# Minibinder design against the mRNA cap-binding protein of Batrachochytrium dendrobatidis

A tryptophan on the face of a helix is the landmark of this site on the mRNA cap-binding protein of Batrachochytrium dendrobatidis. Hydrophobic side chains and a pair of asparagines lie around it, and the starting design, a helical minibinder of 93 residues, covers this patch. Every structure and outcome here comes from prediction, and none has been confirmed by experiment.

Target sequence: MAAADDETQSVEQAVEEQVTAFDDIDSMTVKHPLQSAWTLWFDSPNKKSSVKEWSSNLKEIISFDTVEDFWGVINNVIGALDIPLAGNYHLFRKGIEPAWEDKANSKGGKWSFAITKQRRVQDLDKFWLNTMMAVIGEQFTYSDEITGIVVSNRRAHDRISVWTRDAEDREKCLKIGEELKKFLPTTEIISYLSHSDPQKKKSSSFNSDKYTI

Starting binder sequence: MSEEEKNKKKVSELMDLMAKDQKKSRKKVRKAAKKMRKEGKSKEEIRKKKWEVGLEGPPKFLKKEGQIDKVFKKKDGYNFLESLLEGLKDEEN

Structure prediction before any mutation:
Amino acid sequence: MAAADDETQSVEQAVEEQVTAFDDIDSMTVKHPLQSAWTLWFDSPNKKSSVKEWSSNLKEIISFDTVEDFWGVINNVIGALDIPLAGNYHLFRKGIEPAWEDKANSKGGKWSFAITKQRRVQDLDKFWLNTMMAVIGEQFTYSDEITGIVVSNRRAHDRISVWTRDAEDREKCLKIGEELKKFLPTTEIISYLSHSDPQKKKSSSFNSDKYTI
Amino acid sequence: MSEEEKNKKKVSELMDLMAKDQKKSRKKVRKAAKKMRKEGKSKEEIRKKKWEVGLEGPPKFLKKEGQIDKVFKKKDGYNFLESLLEGLKDEEN
């Protein structure tokens, strides 16, 4: 049995255990509410498929609406660094599915930031944690435009994406991108793609950034 | 070094400290679960304990009076990075 298969099954088992999370922890002090509730999702490709088809096993892990519950969640799930190849975490506002077909996402797009495989050990977990905190803390000027965030493990690189509602609202999209670069102190160029353009492209020649900064 | 470059370095150090602390918290959760498995506790009991331990997770400087609200609520005049950097200064003292 390959080690990668064990890790994938271990993640799926952890996800199954968390789907029925106990929200009622006895004797808790007053918790600090978040502005909105958020849902953490996990997906990975079907590991038993012999075909290289994308087949999502998207699983809802847990929703939370307090700072303390956020920390409880991230301390009990596997870290971003340990996501299996081709896997994702999605953190979206409760009620919004982590797919472009959701009405909240269908006219939107995403800012993306790549992390090289050489730097993932140093950078991935800290950038993911900081992005989650800034988003659930509503720290962006146009925070209502943000529907969710995604962290992805891919062969060429890891990626963190911030999804927004309206790809055509240049002012709001650019402000979100500007602030993302402040929260992730990098001089690297980040790029925005509309969901409606290249989601299912067979050819990379049609892939063009809508905004870059 | 410019002021902007100094601020970026401080933010990077803060992010490193946050990530390191969170890794320690995950380890505490795993250790508690392992101990309870050795004691023969049920899966339900283990899950409840893991959750309890995980809830202790915010770094100590965030647990100081008012710091969670500064970081996790939008308020006039507050800046996310300033709030985190203020917490770091207090921890260094």

At the outset, the target's W71 is surrounded by binder residues M18, Q22, P58 and P59. The binder's first helix also runs past target K126 and P185, its second crosses target G72, N75 and N76, and its third rests against target V67 and M133. Mutations always refer to the binder. Each mutant is built from and compared with the working design, meaning the best one so far, which changes only when a mutant improves on it.

1. D16E and F80S are made together. Binder D16 forms a salt bridge with target K126, and F80, in the fourth helix, grazes target Q139. The modelled interface is essentially unchanged. Neither new residue keeps a consistent contact, but the binder settles differently, gaining a salt bridge from its K8 to target E179. The new contacts may offset the lost ones.

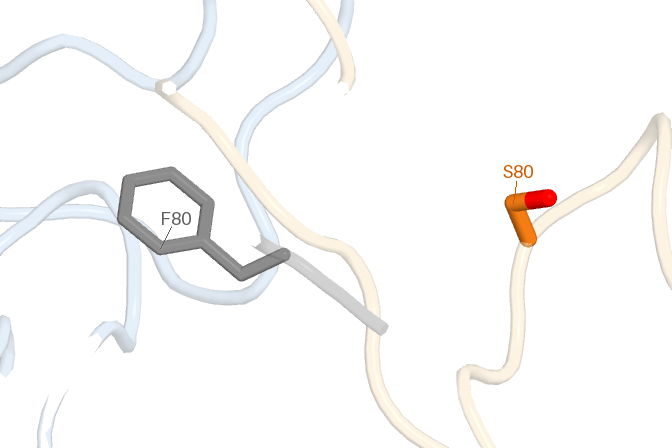
F80S with the old binder overlaid on the new pose, old side chain gray and new orange; target residues, blue in the close-ups, are too distant to appear here. Dashes in these pictures mark polar contacts in a single prediction; some don't hold up in repeat predictions, and the text doesn't count them.

2. D16W replaces the same partner of target K126, while P58V replaces a loop proline lying against target W71. The modelled interface deteriorates sharply, and the binder can no longer be placed reliably. A bulky ring in place of a charge could be responsible, as could a change in the shape of the loop, but this pair does not separate the two.

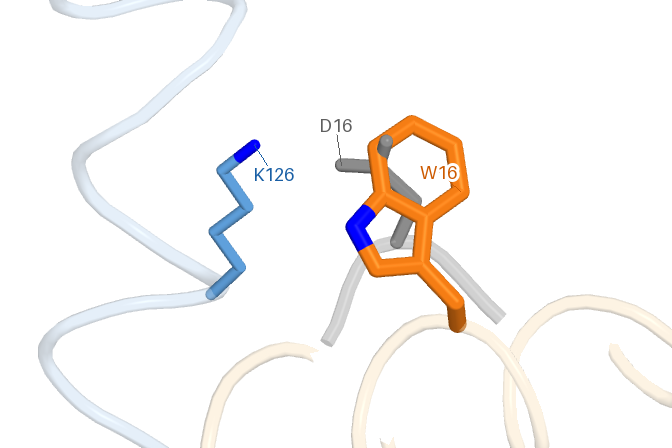
D16W overlaid on the earlier design's pose, with target K126.

3. K48Y is combined with I68L. Binder K48 has no lasting contact with the target, whereas I68, in the third helix, sits against target H32 and V67. A large deterioration follows, leaving no dependable model of the complex. Leucine branches at a different carbon from isoleucine and might fit less well, although the tyrosine cannot be ruled out as the cause.

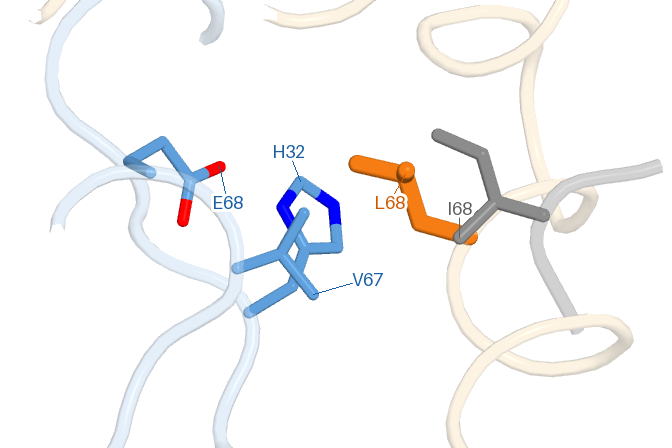
I68L near target H32, V67 and E68.

4. L81F enlarges a fourth-helix residue that touches target F183. The modelled interface holds about level. The phenylalanine finds no regular partner, while binder R47 and W51 pick up target A21 and F22. The original contact at position 81 appears to contribute little.

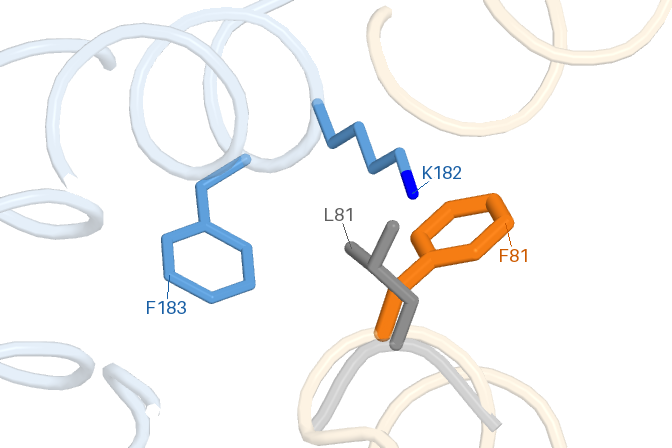
L81F with target K182 and F183.

5. L81D puts a negative charge in place of that leucine beside target F183. Again there is no appreciable change. The aspartate stays clear of the target, and the binder repositions, trading some first-helix contacts for others. Tolerance of both an aromatic ring and an acid suggests that this position is peripheral.

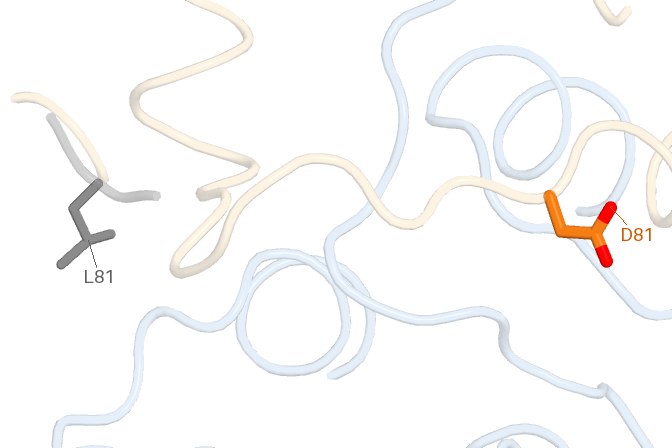
L81D with the old binder overlaid on the new pose and no target residue near enough to draw.

6. G54F adds a ring to the second helix, where the glycine's backbone makes a hydrogen bond with target N75. The modelled interface deteriorates severely. The phenylalanine reaches target W71 and G72, but the bond to N75 goes, along with the backbone bond from binder K50 to target N76 and the contact of binder Q22 with target W71. The ring probably holds apart two helices that need to lie close together.

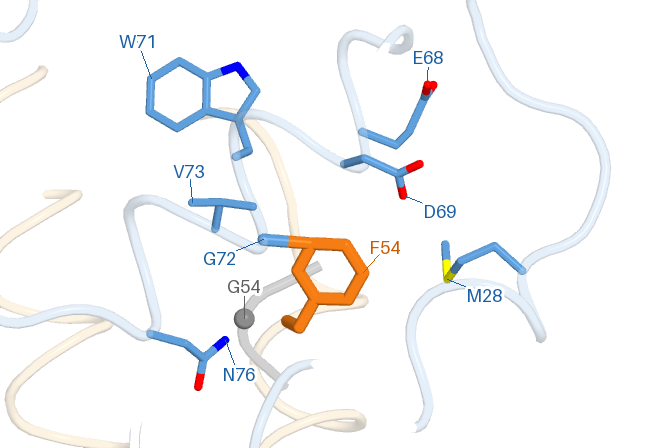
G54F among target M28, E68, D69, W71, G72, V73 and N76.

7. S12A and M18L both alter the first helix. Binder S12 lightly brushes target K126 and P185, and M18 spans target W71 and M133. The result is about even with the working design. A12 still skims target P185, and L18 keeps M133 while losing W71. A shorter hydrophobic side chain seems adequate at 18, perhaps because other binder residues still cover the tryptophan.

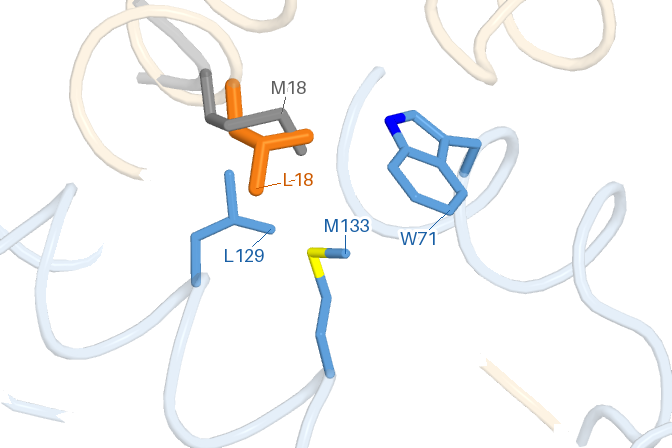
M18L with target W71, L129 and M133.

8. M15D changes a first-helix methionine nestled among target K126, F127, N130 and P185. This time the modelled interface deteriorates greatly. The aspartate stays near target K126 and hydrogen-bonds to N130, but no longer reaches F127 or P185, and binder Q22 loses its contact with target W71 and its bond to N75. One new hydrogen bond is probably poor compensation for losing nonpolar packing and partly burying a charge.

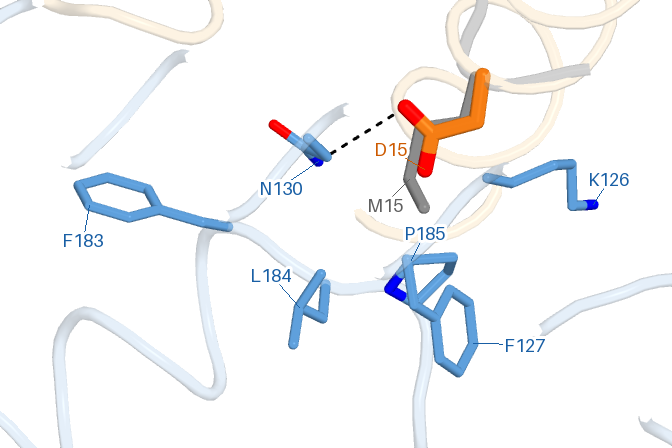
M15D with target K126, F127, N130, F183, L184 and P185.

9. K73E reverses the charge of a binder loop residue in glancing contact with target P33, G137 and Q139. The modelled interface deteriorates. E73 makes a backbone hydrogen bond to target Q139, while binder K74 loses its bond to target T141 and binder R26 its packing against target N75. Repulsion from the nearby target E138 is a possible cause, though the contacts do not show it.

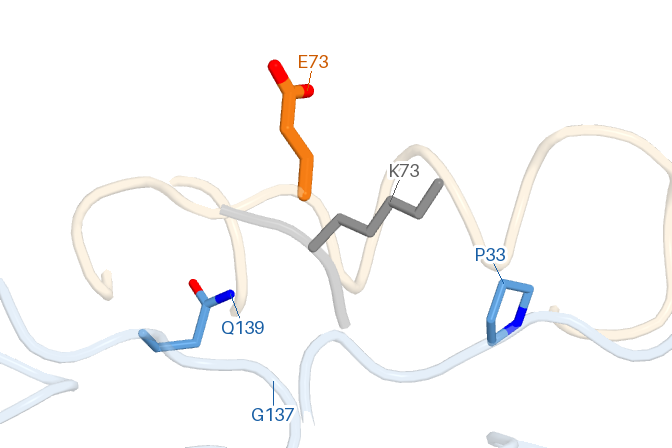
K73E beside target P33, G137 and Q139.

10. E44H accompanies F72L. Binder E44 has no regular partner on the target, while F72 fills a hydrophobic patch formed by target L34, V67, M133, I136 and G137. The pair makes the modelled interface deteriorate. H44 remains out of contact, L72 retains only target V67, and the binder moves, losing the backbone bond from its V71 to target Q139. An underfilled patch is the likelier explanation, but F72L is not tested alone.

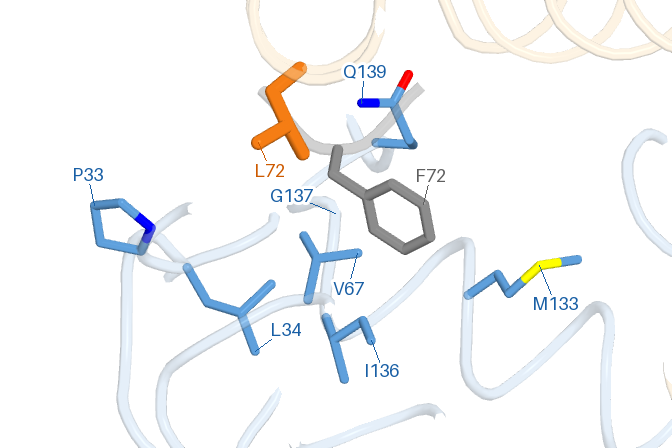
F72L with target P33, L34, V67, M133, I136, G137 and Q139.

11. L62A trims a loop leucine that only just reaches target W71 and M133. Marginal as those contacts look, the modelled interface deteriorates. The alanine is out of touch with the target, and binder V11, R26 and W51 each lose a contact elsewhere. The leucine may help support the binder's shape as well as shield the edge of the tryptophan.

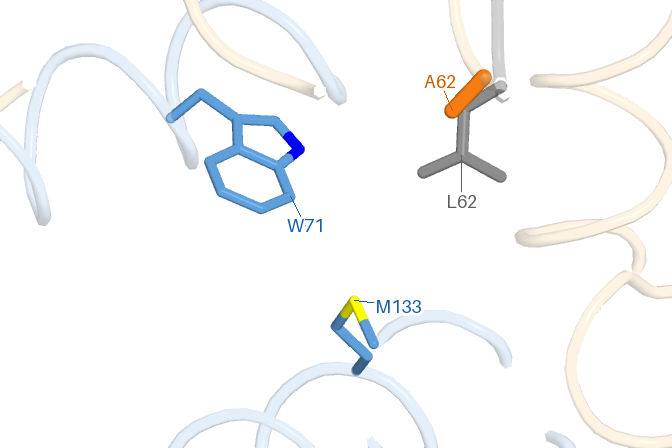
L62A with target W71 and M133.

12. S25V and G54A both border target N75, which binder S25 grazes and G54 hydrogen-bonds through its backbone. Deterioration is the result. Both new side chains touch N75, and A54 also meets target G72 while keeping its backbone bond. However, the bond from binder K50 to target N76 disappears, as it does with G54F. Even a methyl group may crowd this spot, although the valine could share the blame.

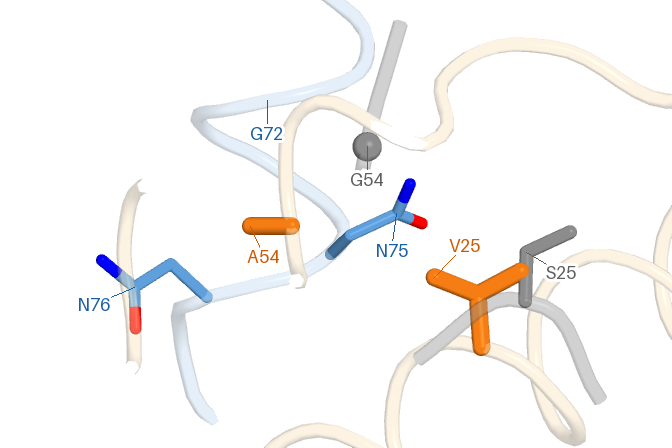
G54A and S25V with target G72, N75 and N76.

13. E44L and K74I replace two charged residues with hydrophobic ones. Binder E44 makes no lasting contact, and K74 hydrogen-bonds to the backbone of target F140 and T141. The modelled interface deteriorates with this pair. L44 stays away from the target, I74 lies against target H32 and P33, and the binder shifts so that its V11 and M15 leave target P185. Loss of the lysine's polar anchoring is plausible, but the two mutations are not separated.

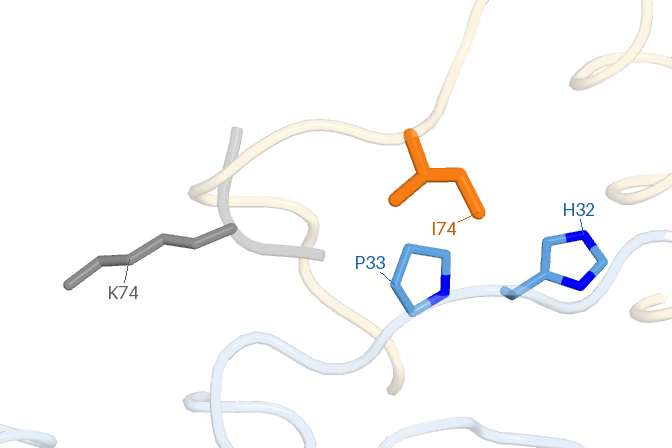
K74I with the old binder overlaid on the new pose, showing target H32 and P33.

14. G54T puts a small, branched, polar side chain on the glycine whose backbone bonds to target N75. The modelled interface deteriorates drastically, and no trustworthy placement emerges. Threonine is less favorable in helices than alanine and has bulk right next to the backbone. Together with the other mutants at 54, this points to a lack of room against the target helix.

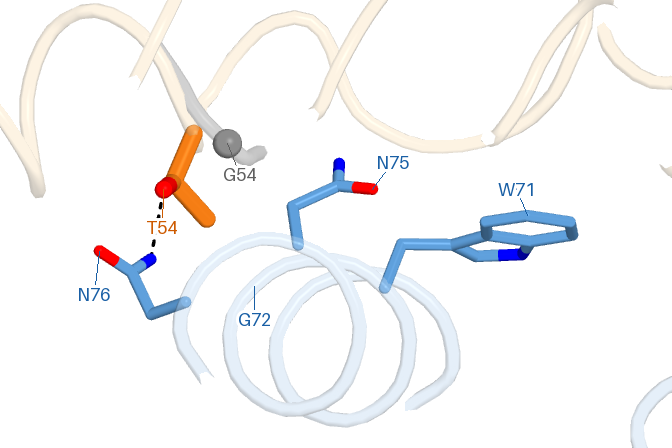
G54T with target W71, G72, N75 and N76.

15. K50N changes a second-helix residue whose backbone hydrogen-bonds to target N76. Here the modelled interface deteriorates. The backbone bond survives, and binder M18 and S25 gain contacts, but binder Q22 loses its hydrogen bond to target N75. Asparagine's weaker preference for helices might disturb the local geometry; the contacts at position 50 do not explain the result.

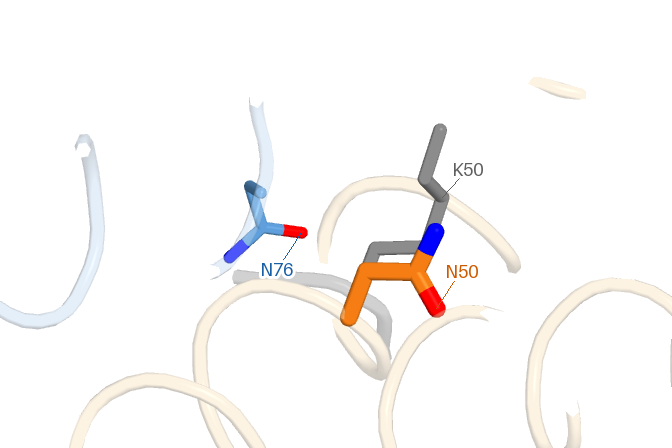
K50N with the old binder overlaid on the new pose, showing target N76.

16. S12D is paired with L55V. Binder S12 skims target K126 and P185, and L55, in the second helix, lies against target M28 and E68. The modelled interface improves, and both mutations enter the working design. D12 forms a salt bridge with target K126 and rests against P185, while V55 keeps only E68. Binder R47 gains a hydrogen bond to target T20 and binder W51 reaches target F22, although binder E44 comes close to the like-charged target D24. The salt bridge may help, and the smaller valine may let the helix sit closer, but neither mutation can be credited alone.

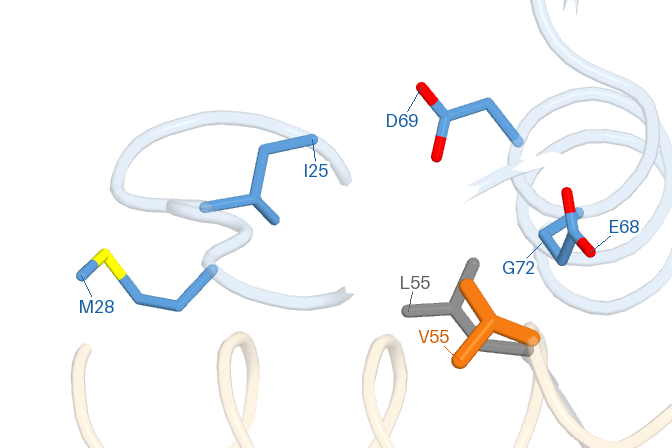
L55V with target I25, M28, E68, D69 and G72.

17. P58I replaces the loop proline that rests against target W71. The modelled interface improves, so this mutation is kept too. I58 touches both target W71 and E68. Binder L62 now also lies firmly against W71 and binder R47 against target D24, while binder F72 lets go of target L34. Isoleucine probably covers more of the surface around the tryptophan. The earlier P58V mutant differs in side chain, carries D16W and lacks S12D and L55V, so it does not show that proline is required.

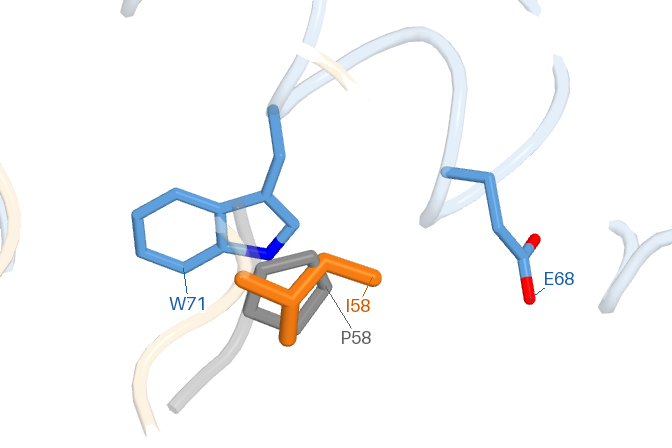
P58I with target E68 and W71.

The best design overall carries S12D, L55V and P58I. Its modelled interface is much improved over the start and is predicted with confidence.

Final binder sequence: MSEEEKNKKKVDELMDLMAKDQKKSRKKVRKAAKKMRKEGKSKEEIRKKKWEVGVEGIPKFLKKEGQIDKVFKKKDGYNFLESLLEGLKDEEN

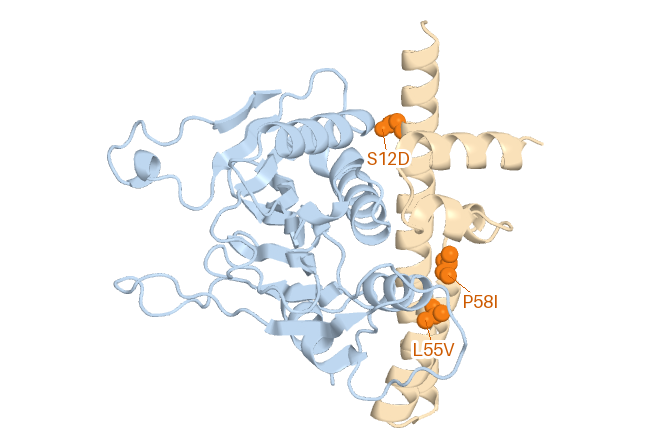
The whole final complex, with the target pale blue, the binder pale orange and the side chains that differ from the start as orange spheres.

The predictions favor a binder that surrounds target W71 with nonpolar side chains, here I58, P59 and L62, with isoleucine preferred to proline at 58. On either side, they favor a long hydrophobic residue at binder position 15, against target F127 and N130, and probably an aromatic ring at 72, over target V67, M133 and I136. Binder W51 and I68 extend this packing, though neither is tested alone.

Along target G72, N75 and N76, the models favor a close approach, with glycine at binder position 54, lysine retained at 50 and Q22 supplying hydrogen bonds. Target K126 pairs with aspartates at binder positions 12 and 16, and the best design combines these with the smaller valine at 55. Binder position 81 tolerates very different side chains. The changes to avoid are added bulk at 54, an acid at 15 or 73, and trimming L62 to alanine, all of which are predicted to weaken the interface.